The nanobody covered a patch of the target, Duf724 domain-containing protein 6 from Quercus suber, where loops carrying both polar and hydrophobic side chains ran alongside several strands and a short helix. Every structure here was computed, and every change in binding was judged from those models, never at the bench.

The target sequence was: MASMLRRGDEVEVCSKQVGFVGSYYAATVITNIGNHSYAVRYKNLVTEEDQSQPLTEIVAADEVRPMPPKVSATGFSLYDAVDAYDNDGWWVGAISGKRGSDHYYVFFNTYGVEILYPLSRLRPHL

The starting nanobody was: QVQLQESGGGLVQPGGSLRLSCAASGTSSRLLGMGWYRQAPGKERELVASIYGSDYTEYAESVEGRFTISRDNVKNTLYLQMNSLKPEDTAMYYCRDLQYGSWGQGTQVTVSS

The predicted pose of the binder on its target:
Amino acid sequence: MASMLRRGDEVEVCSKQVGFVGSYYAATVITNIGNHSYAVRYKNLVTEEDQSQPLTEIVAADEVRPMPPKVSATGFSLYDAVDAYDNDGWWVGAISGKRGSDHYYVFFNTYGVEILYPLSRLRPHL
Amino acid sequence: QVQLQESGGGLVQPGGSLRLSCAASGTSSRLLGMGWYRQAPGKERELVASIYGSDYTEYAESVEGRFTISRDNVKNTLYLQMNSLKPEDTAMYYCRDLQYGSWGQGTQVTVSS
Repeated sequence: MASMLRRGDEVEVCSKQVGFVGSYYAATVITNIGNHSYAVRYKNLVTEEDQSQPLTEIVAADEVRPMPPKVSATGFSLYDAVDAYDNDGWWVGAISGKRGSDHYYVFFNTYGVEILYPLSRLRPHL
Repeated sequence: QVQLQESGGGLVQPGGSLRLSCAASGTSSRLLGMGWYRQAPGKERELVASIYGSDYTEYAESVEGRFTISRDNVKNTLYLQMNSLKPEDTAMYYCRDLQYGSWGQGTQVTVSS
């Protein structure tokens, strides 16, 4: 059995729901509700009905993990798996090129597109 | 689970403007990639414009310089600003989720005198 998450733990959600696959969104655990599920509250997402209310969801245990340690990458190599910060979350891609000293092209296989990001918006994909 | 609803179509004279909207709803309404397609009678659907993330955009040559795609992540809404409209732009316009391929129901744009 995986380690249990507890109320207040900082986590990231990699949801299998449409629109979130291939992304990580920051959240806090509200509670373990049993049956391999957690209630979470998102840090940067809000409800559609009241944009002052943080979005909460019930997610499966295999869709949530502890917040990874911050890692200051000094650079990346071609084909490195990375996450790019965009649209309030981290999106999984691969290094497909470099421009100058501090920008990288990231290829997103799901969309078939290559987008340029500064190093400061990239992290190693764990 | 993503639901897409287009609006803003209508009848307009050549040279006129319209702004299309696509409201995305559901728990997963924040999508990295979204696009606008159009289908004229008897033709295949064609990509008109796409946006990935906050500001990476691509346009069909036939609309570049006249149409602008944008999005408002707070409202979960995709927009298409259409300027200098021509009769050739007459079509049903569809909003699309580029990750999973979901479509809206479409909104009709007719450019006619």

Numbering runs sequentially along each chain and follows no antibody scheme. Each trial made one replacement in the working design, the best sequence up to that point.

The first trial was Y56L in the binder's CDR2, where the tyrosine had rested against the target's strand residue I115. Grafting it onto the working design loosened the predicted grip. No reliable pose emerged, so I can only suggest that leucine, though hydrophobic, was a poor substitute for a broad ring.

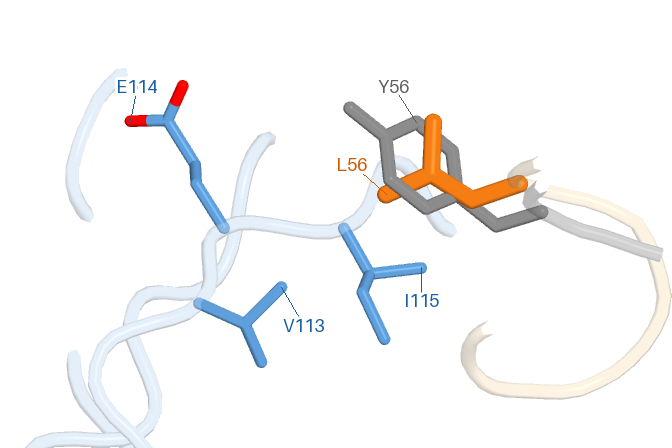
Y56L is shown near the target's V113, E114 and I115, with the old side chain gray, the new one orange and target residues blue. Each close-up shows one of several predicted models, with close polar atoms joined by dashes; the text goes by what most predictions agree on, which may be fewer bonds.

T27Y replaced a CDR1 threonine that hydrogen-bonded to the target's Q17. With it, the binder was expected to bind less avidly. The model could not place this variant with confidence; a rigid, bulky ring may have been hard to fit beside that loop.

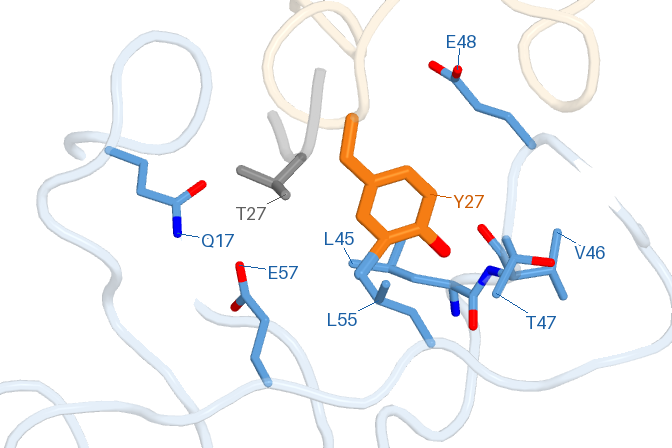
T27Y is shown with the target's Q17, L45, E48 and E57.

In CDR3, L98F changed a leucine that packed against Y111 on the target's helix. The modelled interface was plausibly less stable. Stacking two rings might sound attractive, but no convincing pose supported it, and phenylalanine was perhaps too wide for the space.

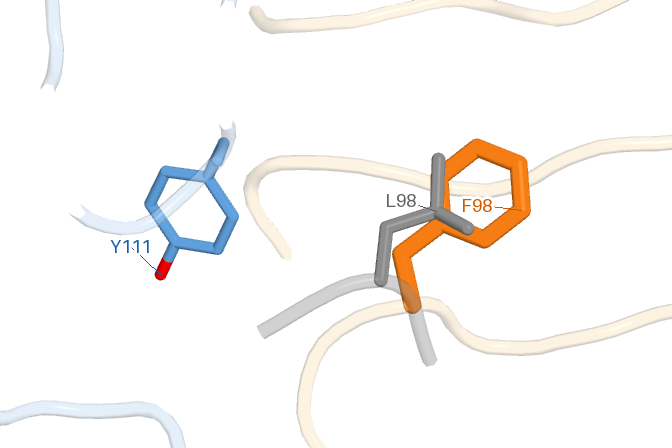
L98F is shown beside the target's Y111.

G33A added a methyl group to a CDR1 glycine that only grazed the target's Y111. In predicted binding, it was a step backward. The complex was too uncertain to interpret, though the loop may have needed glycine's small size or backbone freedom.

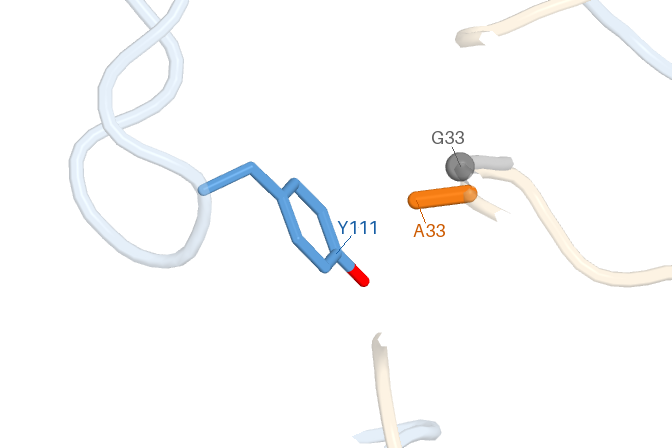
G33A is shown next to the target's Y111.

Next door, L32K altered a leucine nestled among the target's D86, W91, F108 and Y111. This sequence was computed to bind more loosely, and it had no well-defined pose. Lysine could in principle pair with D86, but burying a charge among aromatic rings probably cost more than that could repay.

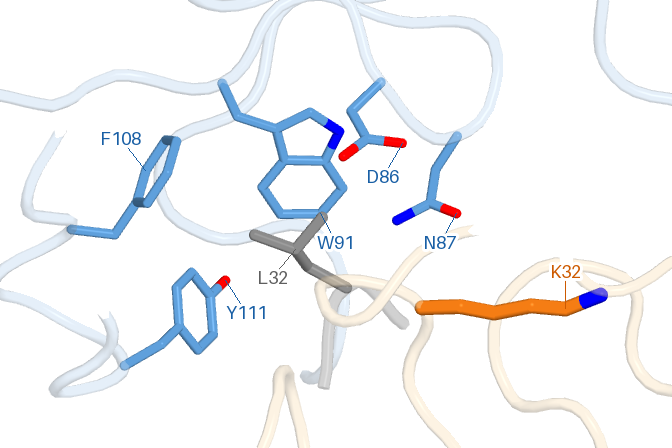
L32K is shown among the target's D86, N87, W91, F108 and Y111.

Y56T returned to the binder tyrosine lying on the target's I115. The predicted interaction lost strength against the working design. Again the binding mode was unresolved. Threonine offered a hydroxyl, but presumably too little reach and surface to cover the strand.

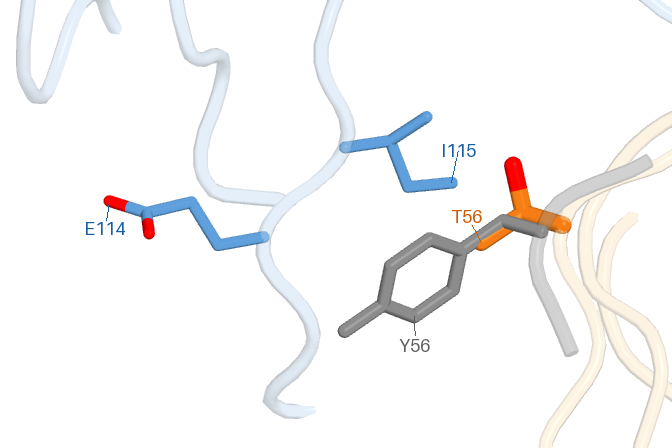
Y56T is shown near the target's E114 and I115.

S54D changed a CDR2 serine that made a backbone hydrogen bond with the target's D86. Introducing it weakened the modelled hold on the target. No trustworthy geometry came back, but a larger side chain may have crowded this close approach, with repulsion from D86 a possible added cost.

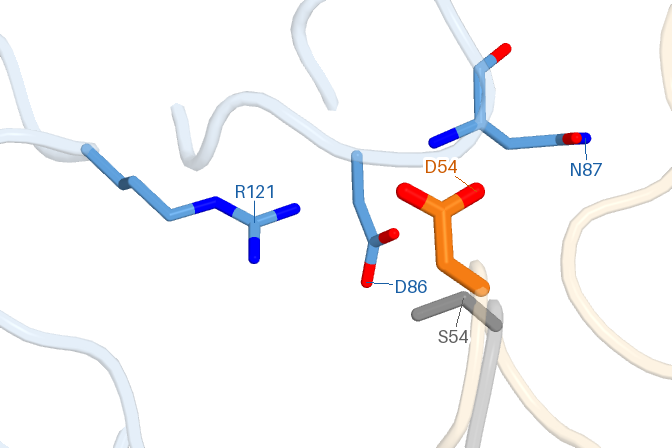
S54D is shown with the target's D86, N87 and R121.

R30E reversed the charge of a CDR1 arginine that formed a salt bridge with the target's D88, packed against L45 and hydrogen-bonded to the backbone of N44. The variant was predicted to bind less avidly and found no dependable placement. Losing the salt bridge, and setting one carboxylate near another, was the likely cause.

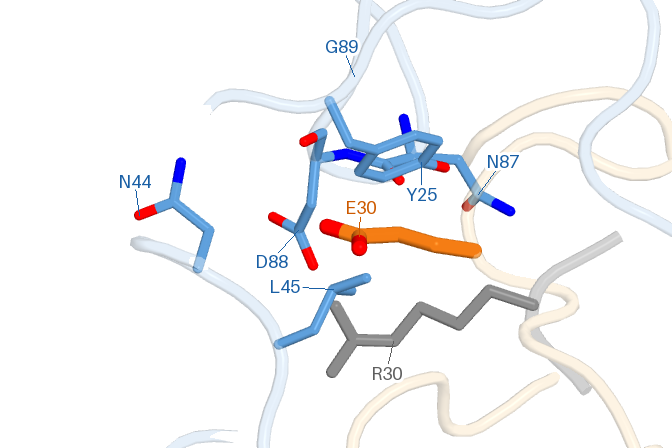
R30E, laid onto the earlier design's pose, is shown with the target's Y25, N44, L45 and D88.

Y100V shortened a CDR3 tyrosine that lay across the target's V18, G19 and V21 and hydrogen-bonded to the V21 backbone. The computed interface was plausibly less stable. With no firm pose to inspect, I would guess that valine was too short to span that stretch.

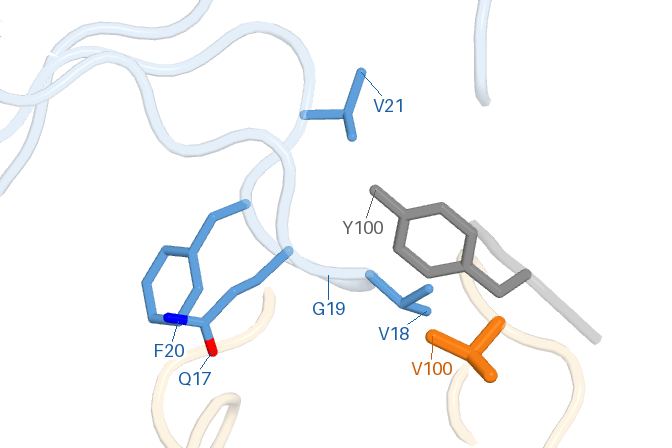
Y100V is shown along the target's Q17, V18, G19, F20 and V21.

L98M revisited the binder leucine against the target's Y111. In predicted binding it was neither a clear gain nor a clear loss, and leucine was kept. Methionine still packed on Y111, while the binder's V2 lost touch with the target's V18, and its Q99 and Y100 gave up a hydrogen bond and packing, respectively, at V21. A flexible aliphatic chain apparently fitted where phenylalanine had not.

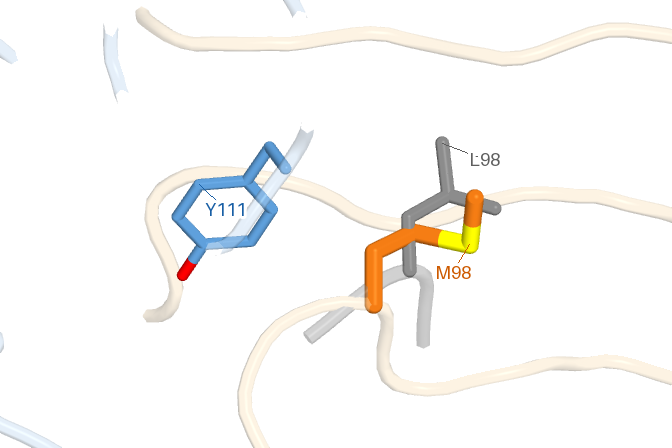
L98M is shown against the target's Y111.

Y56R put a long, charged side chain in place of the tyrosine on the target's I115. This sequence bound more loosely in the prediction, and its position on the target remained uncertain. Since leucine, threonine and arginine had all fallen short, the aromatic ring itself seemed to matter.

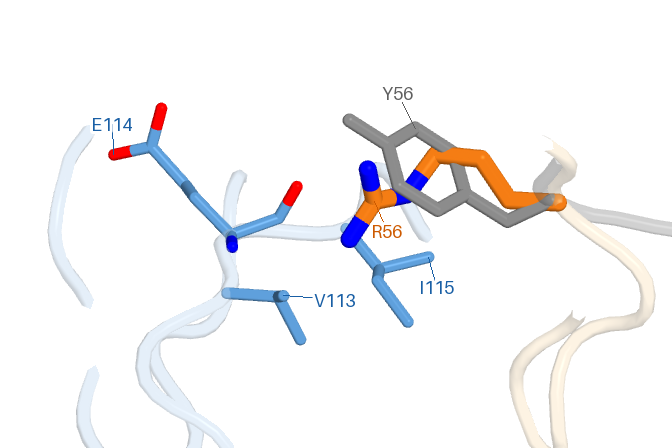
Y56R, laid onto the earlier design's pose, is shown with the target's V113, E114 and I115.

T27K again replaced the CDR1 threonine bonded to the target's Q17. The predicted interaction gained greatly in strength, and this became the working design. Lysine kept a hydrogen bond to Q17, packed against F20 and formed a salt bridge with E57. Unlike tyrosine, it combined a slender hydrocarbon stem with a positive tip, which probably suited an aromatic ring with an acid beyond it.

The neighbours adjusted too. The binder's R30 gained packing on the target's Y25 and a backbone hydrogen bond with N87, and its L31 met F20. The contacts with V18 and V21 that had disappeared with L98M were lost here as well, so they seemed dispensable.

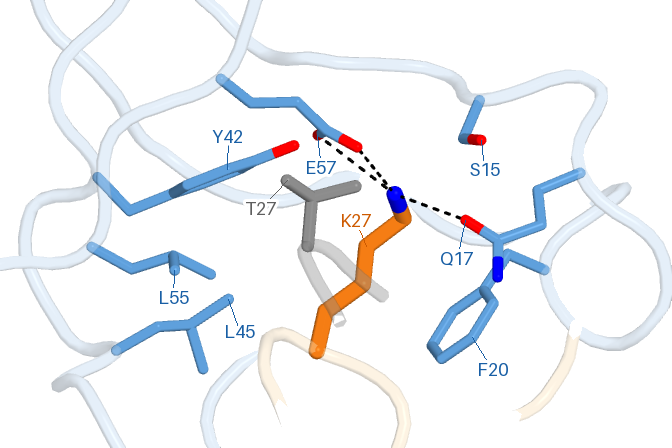
T27K is shown with the target's S15, Q17, F20 and E57, with the old binder laid onto the new pose.

R30G removed the side chain of the binder's arginine, which now packed against the target's Y25, L45 and N87, made that backbone bond with N87 and paired with D88. Grafted onto the working design, it loosened the predicted grip drastically. Glycine managed only a backbone hydrogen bond with Y25, and the binder's D97 lost a hydrogen bond to the target's Y111. Together with R30E, this suggested that the site wanted arginine's positive charge and probably its long stem too.

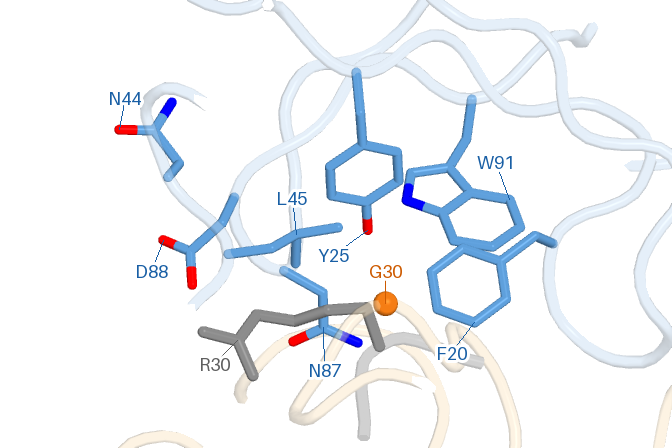
R30G is shown with the target's Y25, L45, N87 and D88.

S28W enlarged a CDR1 serine that, in the working design, merely brushed the target's Q17 and F20. With it, the binder was expected to bind more avidly, and the replacement was carried forward alongside K27. Tryptophan packed against both residues, probably covering surface that serine had left exposed. The binder's K27 also gained a hydrogen bond to the target's S15, while at the target's Y111 the binder added a backbone hydrogen bond from G33 and packing from D97.

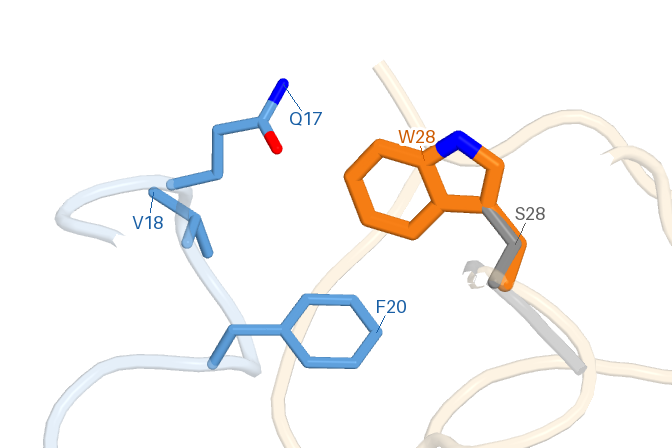
S28W is shown against the target's Q17, V18 and F20.

Y52T changed a CDR2 tyrosine that packed against the target's Y111 and V113. The modelled interface was plausibly far less stable. No credible pose remained, but threonine was presumably too small to bridge the helix and the adjoining strand.

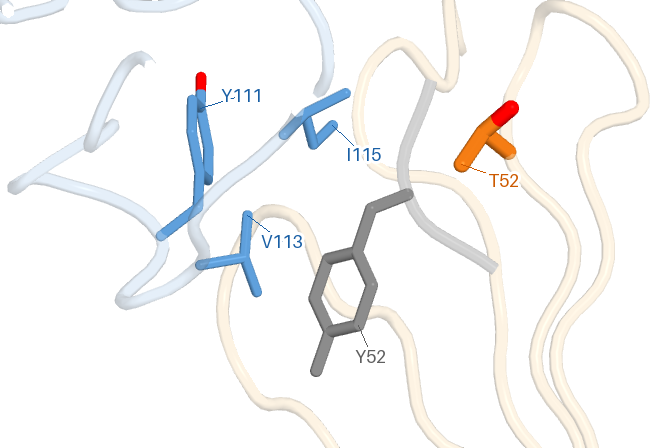
Y52T is shown with the target's Y111, V113 and I115.

S54N replaced the binder serine that by now made backbone hydrogen bonds with the target's D86 and N87 and a further hydrogen bond to D86. In predicted binding, it was a large step backward. Asparagine scarcely reached either residue. The binder's L31, L32 and Y52 picked up contacts with the target's N87, D86 and I115, respectively, but its K27 lost the bond to S15, and its G33 and D97 lost theirs to Y111. Since neutral asparagine suffered as well as aspartate, size or geometry seemed a better explanation than charge alone.

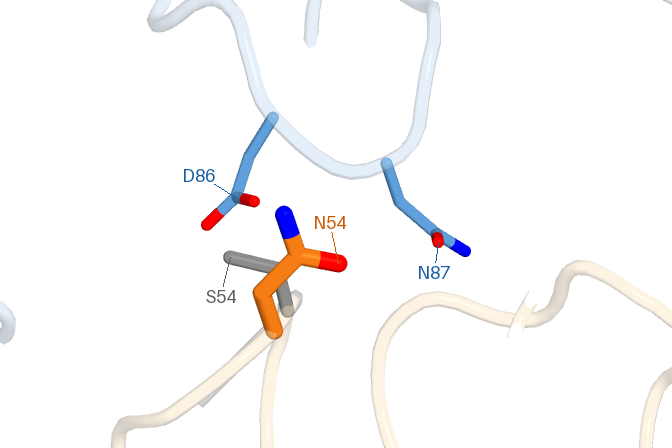
S54N is shown beside the target's D86 and N87.

The best design overall was T27K/S28W, which had a confidently modelled interface and was predicted to bind far better than the start. Its sequence was: QVQLQESGGGLVQPGGSLRLSCAASGKWSRLLGMGWYRQAPGKERELVASIYGSDYTEYAESVEGRFTISRDNVKNTLYLQMNSLKPEDTAMYYCRDLQYGSWGQGTQVTVSS

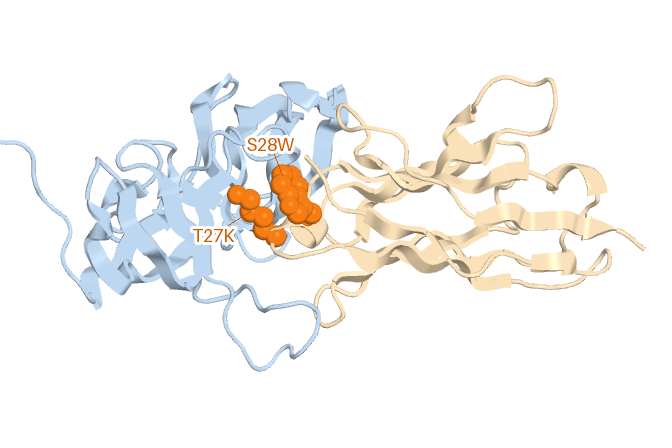
The whole final complex is shown with the target pale blue, the binder pale orange and the side chains that differ from the start as orange spheres.

The predictions favored a binder whose CDR1 met the target's acids with long, positive side chains: lysine at 27 for E57 and arginine at 30 for D88. Between them, tryptophan at 28 covered the target's Q17 and F20. The target's aromatic cluster of W91, F108 and Y111 favored leucine at binder position 32, with glycine at 33 and leucine or methionine at 98 beside Y111. Tyrosines at binder positions 52 and 56 suited the surface around the target's V113, and one at 100 suited the V18 loop. The target's D86 and N87 favored a small serine at 54.

The models argued against trading those tyrosines for the non-aromatic residues tried, placing acids near D86 or D88, stripping the side chain from position 30, or burying a charge at 32. They also disfavored rings at 27 and 98 and added bulk at 33 and 54. Extra size paid where a side chain could reach an unused partner or cover open surface.